# Point mutations in a minibinder against a DNA ligase D-like protein

The starting design is a 63-residue minibinder that lies across several strands and the adjoining loops of its target, a DNA ligase D-like protein (a predicted 3'-phosphoesterase).

Target sequence: MTSPIFVVQLHDARRLHYDVRLEVDGVLKSWAVPRGPSLDPIVKRLAVFTTDHDLEYASYEGVHRDAQYGSGAVIVWDAGVYTNLTRDDRRRLIDPAEAIERGHLKVQLHGVKLNGAWAFTRTNGDWLLVKVKDADADPGLDLTVTEPRSVLSGLTIEEMAAS

Starting binder: KVTTPRGYRRQQRLLRAVTPRFDEAFIQLMALIHSGKGYSPKARRLRVLVRELEAELDAIEAM

Computed backbone of the complex, before any changes:
Amino acid sequence: MTSPIFVVQLHDARRLHYDVRLEVDGVLKSWAVPRGPSLDPIVKRLAVFTTDHDLEYASYEGVHRDAQYGSGAVIVWDAGVYTNLTRDDRRRLIDPAEAIERGHLKVQLHGVKLNGAWAFTRTNGDWLLVKVKDADADPGLDLTVTEPRSVLSGLTIEEMAAS
Amino acid sequence: KVTTPRGYRRQQRLLRAVTPRFDEAFIQLMALIHSGKGYSPKARRLRVLVRELEAELDAIEAM
Repeated sequence: MTSPIFVVQLHDARRLHYDVRLEVDGVLKSWAVPRGPSLDPIVKRLAVFTTDHDLEYASYEGVHRDAQYGSGAVIVWDAGVYTNLTRDDRRRLIDPAEAIERGHLKVQLHGVKLNGAWAFTRTNGDWLLVKVKDADADPGLDLTVTEPRSVLSGLTIEEMAAS
Repeated sequence: KVTTPRGYRRQQRLLRAVTPRFDEAFIQLMALIHSGKGYSPKARRLRVLVRELEAELDAIEAM
């Protein structure tokens, strides 16, 4: 019995984006976040819900040269475990799979870069990813700029692409 | 952090020319989510035109 994982992979596809993935029921539930996560609670980031991935993909780094996962370089930009914080109106936990089905999932991330509480909320069309206002919020810090390197290899996405 | 009227005009032009149609409707909704078609019809209108051009271009880059 272990805490479920999360990973954020930075993918240099036709359009650079961050793939945020959470382990739920043995698979990686995934969102593509083109502008990346923001530590500013007033910022609402588009999070496009994408296909599930096998858990073993969470540690993948490399360069895709075929179309299955989209061409381009991938690094593991952040990784860790998460705690489910999603509750109903009676303050009972809603498991993550049901939370996703209902369209609202709140988690605490325990990553190298991302920490504190984050909310995924489905609206008309697609999801938004929002930082919860807590001790780990910081409107003045853009981790996508200040923390460009893989937590596994130490490479930037440009260095990975050149490998 | 636009500071001048010239800056406003430039920002408007950049938003309209540089991020055109929010990177081609997030590259046609990630190639109709890697060809599983991403809920078609046309990936639910490119998932409502990628959240209406990412919150109207991030409120015009927080002008």

Every structure and outcome here is a model's prediction, not a laboratory measurement.

The binder's F22, F26, L29, M30 and I33 cover a largely nonpolar patch formed by target A32, P34, L46, V48 and T50. Charged pairs surround it: binder D23 and E24 meet target R15 and R14, binder E54 and D58 share target R35, and binder R47 reaches target D126. Each design below adds one mutation to the reference, the best design so far, which at first is the starting sequence.

## M30T

M30T is predicted to weaken binding. The methionine rests against target A32 and T50, whereas threonine touches target V48 and the binder sits differently. A short, branched side chain probably cannot span the same gap.

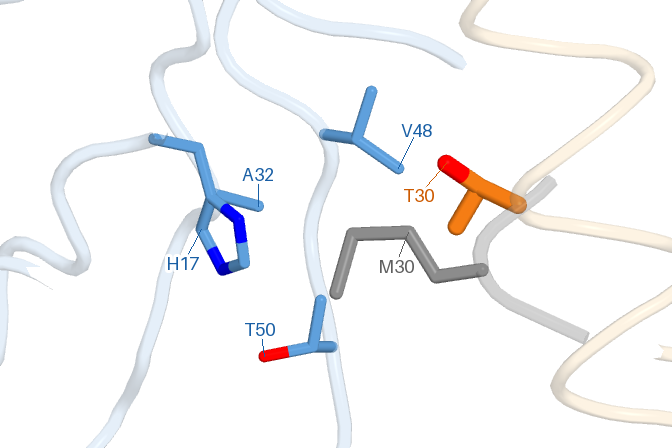
M30T, with the old side chain in gray, the new one in orange, and target H17, A32, V48 and T50 in blue. Throughout, dashed lines are the polar contacts of just the one model drawn; the text follows the consensus of the predictions, so the two can differ.

## R47V

The computed effect of R47V is strongly unfavorable. The arginine lies against target D126, forms a salt bridge with it and hydrogen bonds to the backbone of target F49. A valine side chain can make neither polar interaction, and the model can no longer place the binder reliably.

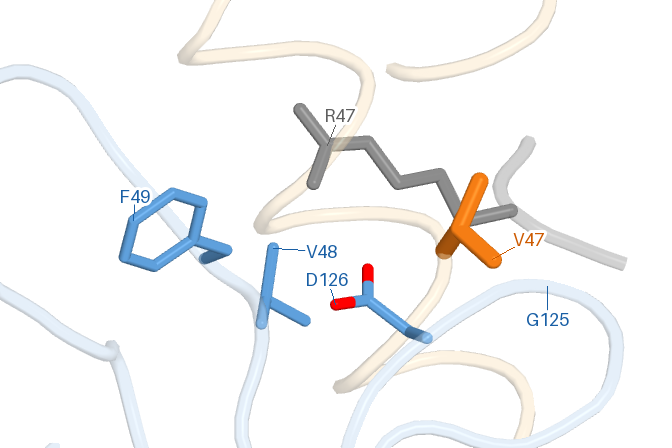
R47V laid onto the reference pose, with target V48, F49, G125 and D126.

## P5A

Per the model, P5A probably lowers affinity for the target. Binder P5 has no consistent partner on the target, yet with alanine the docking becomes uncertain. The contacts do not explain this result.

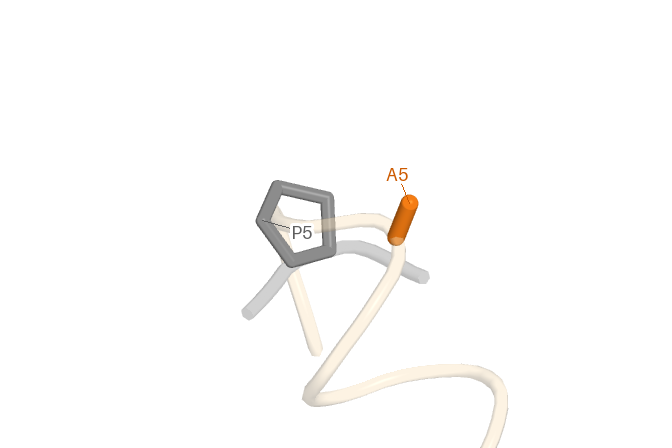
P5A laid onto the reference pose, with no target residue near enough to draw.

## D23H

D23H appears to impair predicted binding severely. The aspartate sits against target R15 and pairs with its positive charge. Histidine is bulkier and lacks the negative charge, which may be why no clear binding mode emerges.

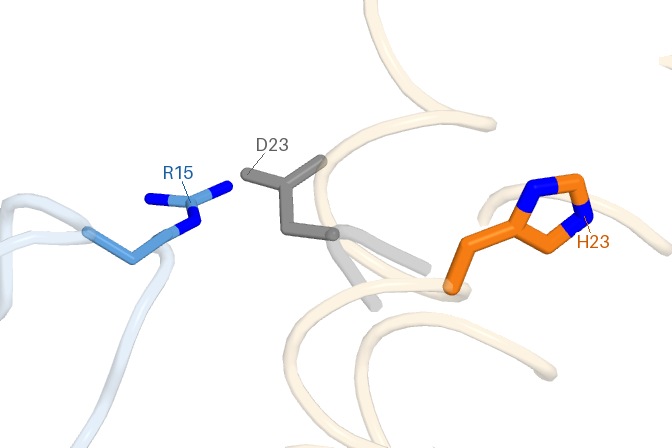
D23H superimposed on the reference pose beside target R15.

## I33M

The takeaway for I33M is that modelled binding deteriorates sharply. Isoleucine contacts target T50, and with methionine the binder's position is poorly defined. Both are hydrophobic, so the site seems to care about shape, preferring a compact, branched side chain to a long, flexible one.

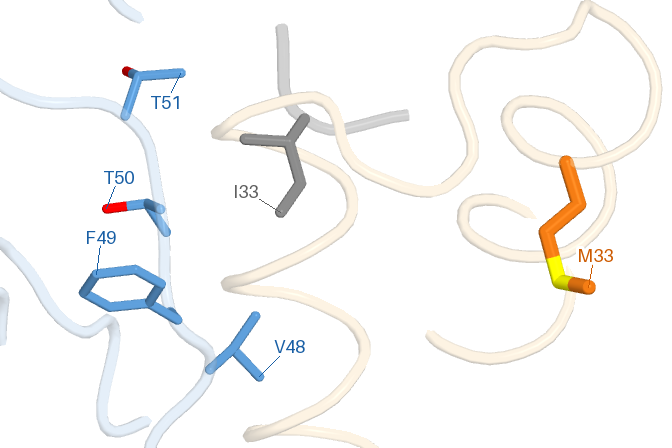
I33M laid onto the reference pose, with target V48, F49, T50 and T51.

## R47W

R47W gives a worse binder in the prediction. Tryptophan offers a broad surface and a hydrogen bond donor, but no charge to replace the salt bridge to target D126. The setback is smaller than with valine, though the complex is too uncertain to show why.

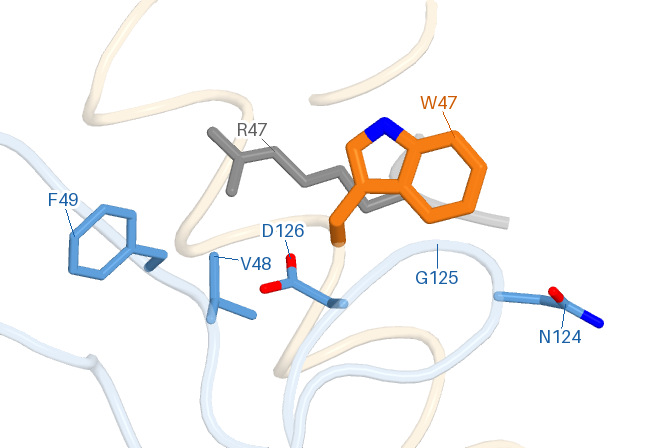
R47W overlaid on the reference pose, with target V48, F49, N124, G125 and D126.

## R47H

R47H greatly weakens predicted binding. Histidine is shorter than arginine and mostly neutral, so it is unlikely to engage both target D126 and the backbone of target F49. The binder has no dependable placement, suggesting that polarity alone is not enough here.

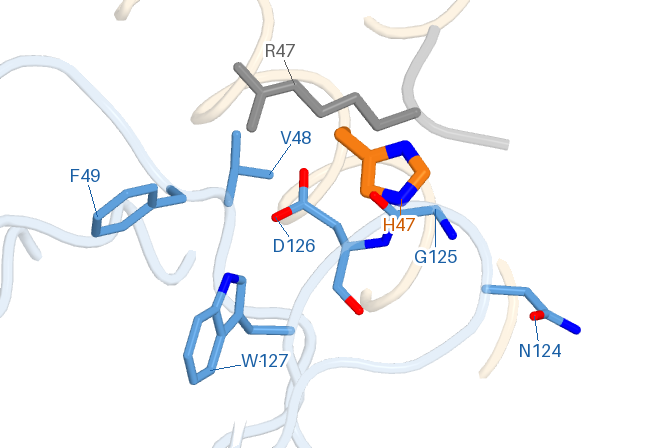
R47H laid onto the reference pose, with target V48, F49, N124, G125, D126 and W127.

## F26L

For F26L, the modelled effect is highly unfavorable. The phenylalanine ring nestles among target R15, H17, A32 and P34, and with leucine the model fails to settle on an arrangement. Leucine keeps the hydrophobic character but probably lacks the size and flat face to fill this site.

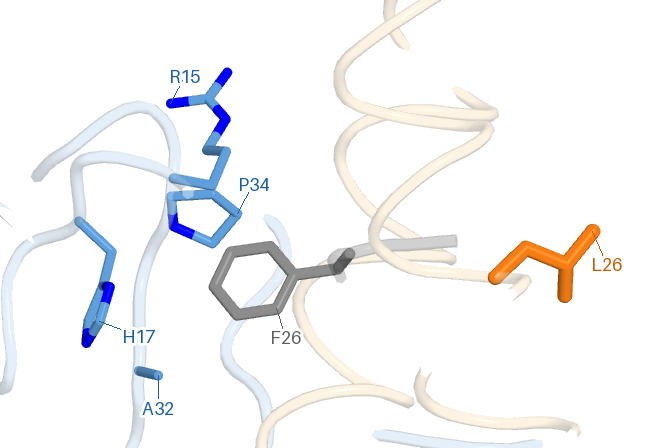
F26L superimposed on the reference pose, with target R15, H17, A32 and P34.

## D23G

According to the model, D23G probably lowers affinity a great deal. Glycine removes the side chain that pairs with target R15, and the docking becomes unreliable. Extra backbone flexibility may contribute, but the loss of charge is what it shares with D23H.

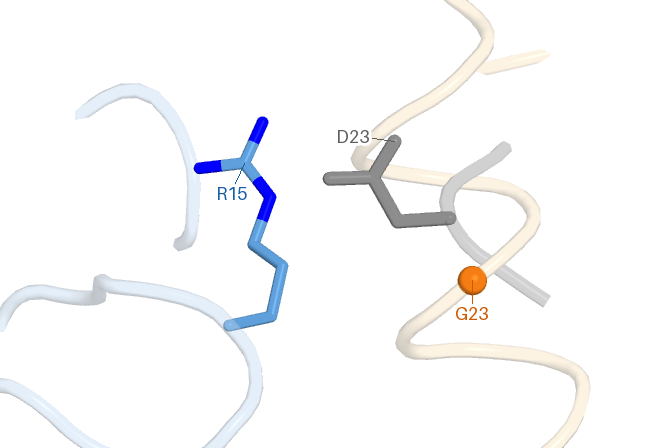
D23G laid onto the reference pose beside target R15.

## R51I

R51I appears to improve predicted binding substantially. The arginine leans on target L46 and L128 without forming a salt bridge. Isoleucine keeps both leucine contacts and adds target T123 and D126. The likely explanation is that a nonpolar side chain fits against the leucines without the cost of partly burying an unpaired charge. This design becomes the reference, and R51I is carried forward.

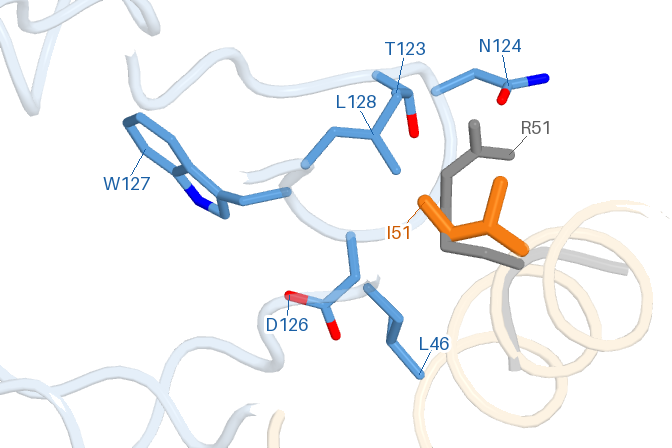
R51I with target L46, T123, N124, D126, W127 and L128.

## I33D

With I33D, the upshot is that computed binding deteriorates badly. The isoleucine's contact with target T50 is lost, the binder adopts another pose, and the aspartate only grazes target R14. A carboxylate is presumably a poor substitute where a branched hydrocarbon met the target.

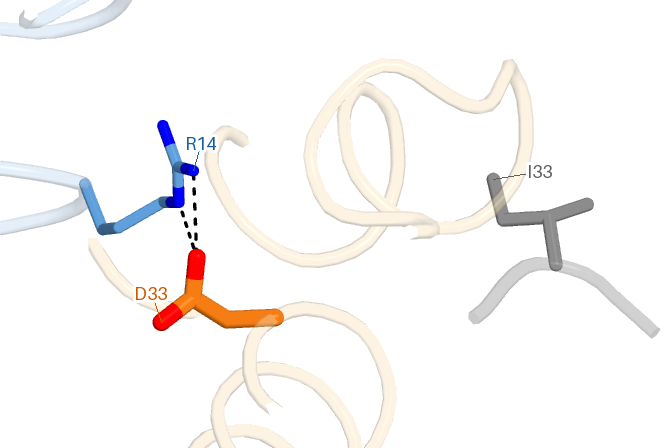
I33D near target R14, with the old binder laid onto the new pose.

## R47N

R47N is expected to make a far worse binder. Asparagine can form hydrogen bonds, but has neither the reach nor the charge that arginine brings to target F49 and D126. Even with R51I in place, the model cannot position this variant with confidence.

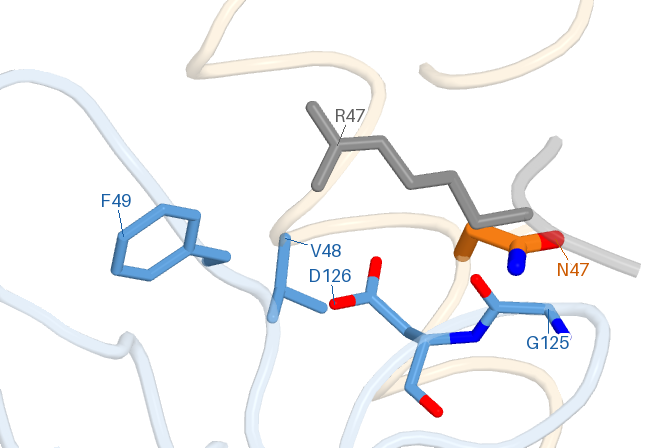
R47N overlaid on the reference pose, with target V48, F49, G125 and D126.

## E54Q

E54Q has essentially no effect on predicted binding. Glutamine gives up the glutamate's contact and salt bridge with target R35, but still lies against target R45 and L46 and hydrogen bonds to the L46 backbone. The charge at this position seems to add little. The reference keeps E54.

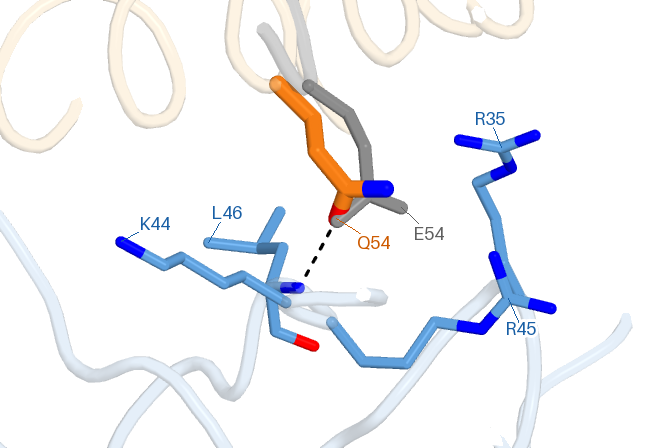
E54Q with target R35, K44, R45 and L46.

## F22D

The predicted effect of F22D is very unfavorable. In the reference, the ring covers target P34, R35 and L46, while the aspartate variant has no well-defined docking. An acid might look attractive beside that arginine, but it probably cannot make up for losing a large nonpolar contact with the proline and leucine.

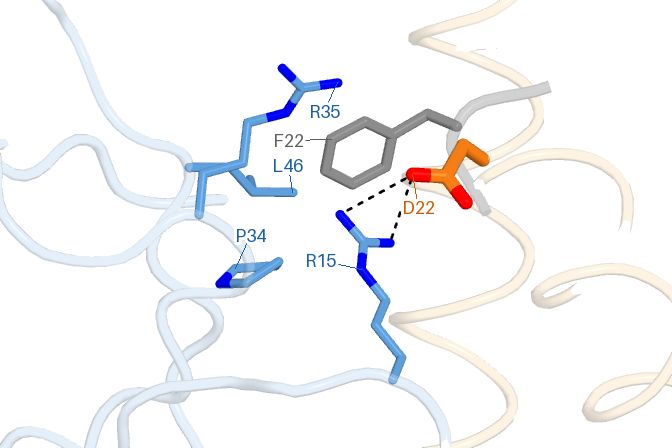
F22D with target R15, P34, R35 and L46.

## D58N

Per the model, D58N probably boosts affinity for the target. The aspartate forms salt bridges with target R35 and R45. Asparagine trades them for hydrogen bonds to target R35 and the backbone of target K44. Nearby, binder L57 comes to rest against R35, while binder E54 loses its close packing with that arginine but keeps the salt bridge.

An amide can donate as well as accept hydrogen bonds and is cheaper to desolvate than a carboxylate, which may outweigh the lost charge pairs. This design becomes the reference, carrying both R51I and D58N.

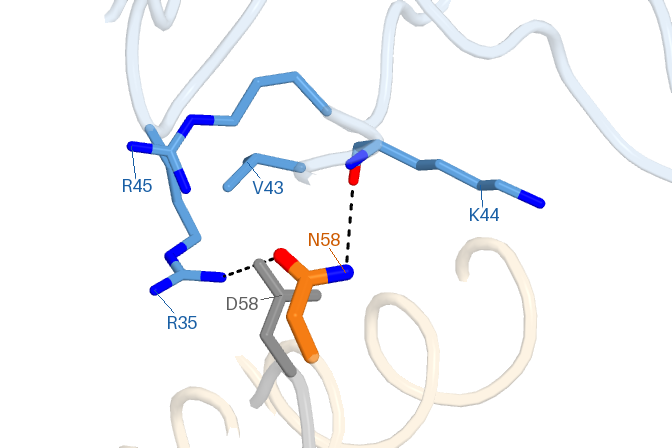
D58N with target R35, V43, K44 and R45.

## E54G

E54G appears to leave modelled binding about where it is. The glutamate pairs with target R35, touches target R45 and L46, and hydrogen bonds to the L46 backbone, whereas glycine makes no lasting contact. The contacts do not explain why so much can go at so little cost, though the result agrees with E54Q. The reference is unchanged.

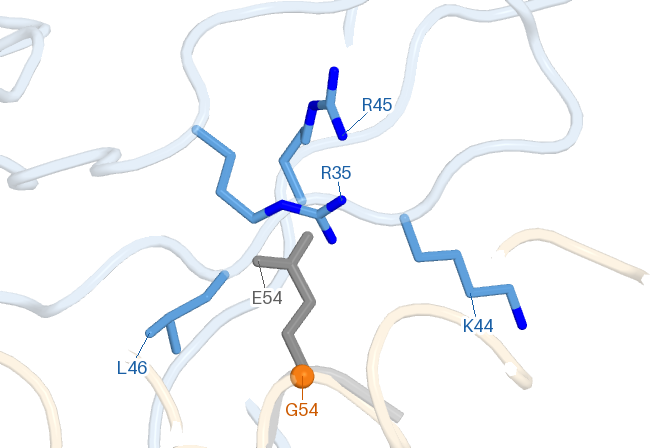
E54G with target R35, K44, R45 and L46.

## N58L

The takeaway for N58L is that predicted binding deteriorates. Leucine touches target V43 but loses the hydrogen bonds to target R35 and the K44 backbone. Binder E54 also exchanges its salt bridge with R35 for simple packing and leaves target R45, and binder R47 loses contact with target G125. The amide's hydrogen bonds seem worth more than the new hydrophobic contact, and N58 stays.

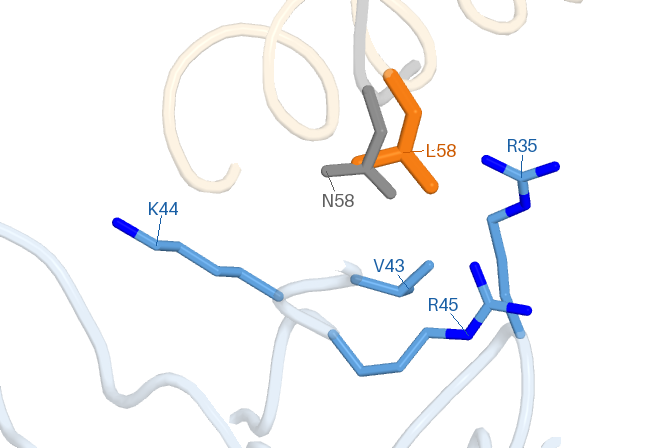
N58L with target R35, V43, K44 and R45.

## D23I

D23I is computed to be a much worse binder. Isoleucine could in principle lie along the aliphatic part of target R15, but it cannot replace the aspartate's salt bridge, and the binder's placement becomes doubtful.

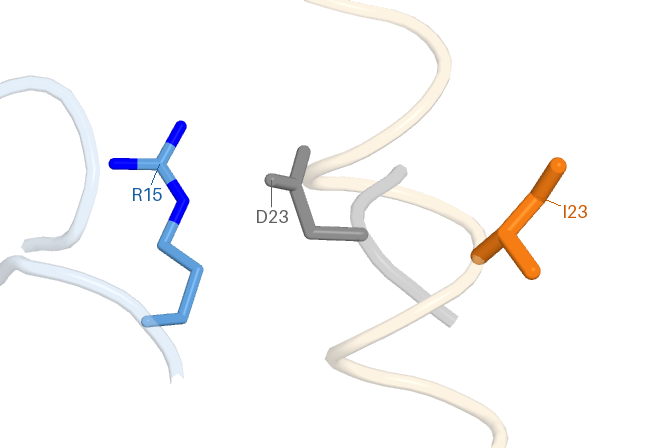
D23I laid onto the reference pose beside target R15.

## D23Q

D23Q severely weakens predicted binding. Glutamine is polar, but longer than aspartate and uncharged, and it too yields no trustworthy complex. Since small, aromatic, aliphatic and amide replacements all fare badly, the charge pairing with target R15 is probably what matters.

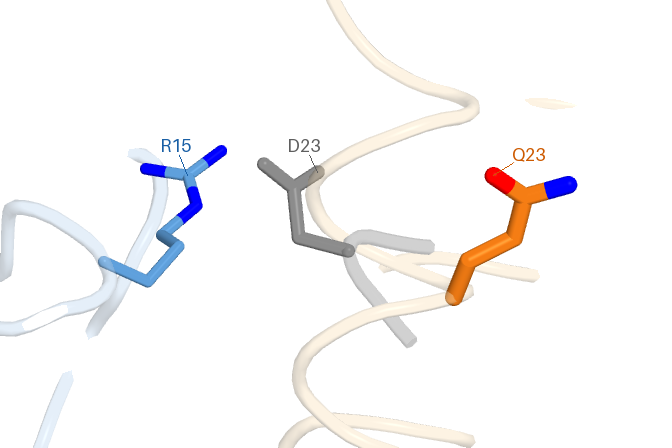
D23Q superimposed on the reference pose beside target R15.

## The final design and what the target wants

The best design of the series carries R51I and D58N. It ranks far above the start in predicted binding, and its interface is modelled with confidence.

Final binder: KVTTPRGYRRQQRLLRAVTPRFDEAFIQLMALIHSGKGYSPKARRLRVLVIELEAELNAIEAM

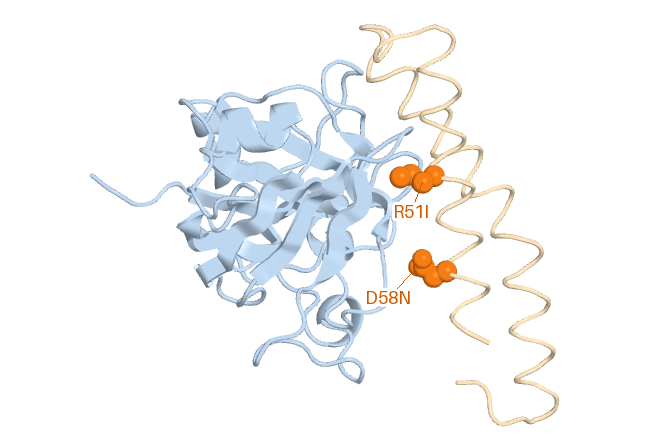
The final complex, with the target in pale blue, the binder in pale orange, and the side chains changed by R51I and D58N as orange spheres.

The predictions favor a closely fitted hydrophobic center. That means aromatic rings at binder positions 22 and 26 around target P34, a long methionine at 30 reaching target A32 and T50, and a branched isoleucine at 33. At binder position 51, facing target L46 and L128, they strongly prefer isoleucine to arginine.

Around that center, they favor an aspartate at binder position 23 for target R15, and an arginine at 47 for target D126 and the F49 backbone. Every replacement tried at these two positions ranks lower, although the like-charged glutamate and lysine are untested. Charge seems to matter less near target R35, where binder position 54 tolerates glutamine or glycine and 58 does best with a neutral amide that can hydrogen bond to the target backbone.

The predictions argue against putting acids into the hydrophobic center, shrinking or reshaping its side chains, and removing the charge at binder position 23 or 47. They also disfavor leucine at 58, and alanine in place of binder P5, even though that proline makes no steady contact with the target.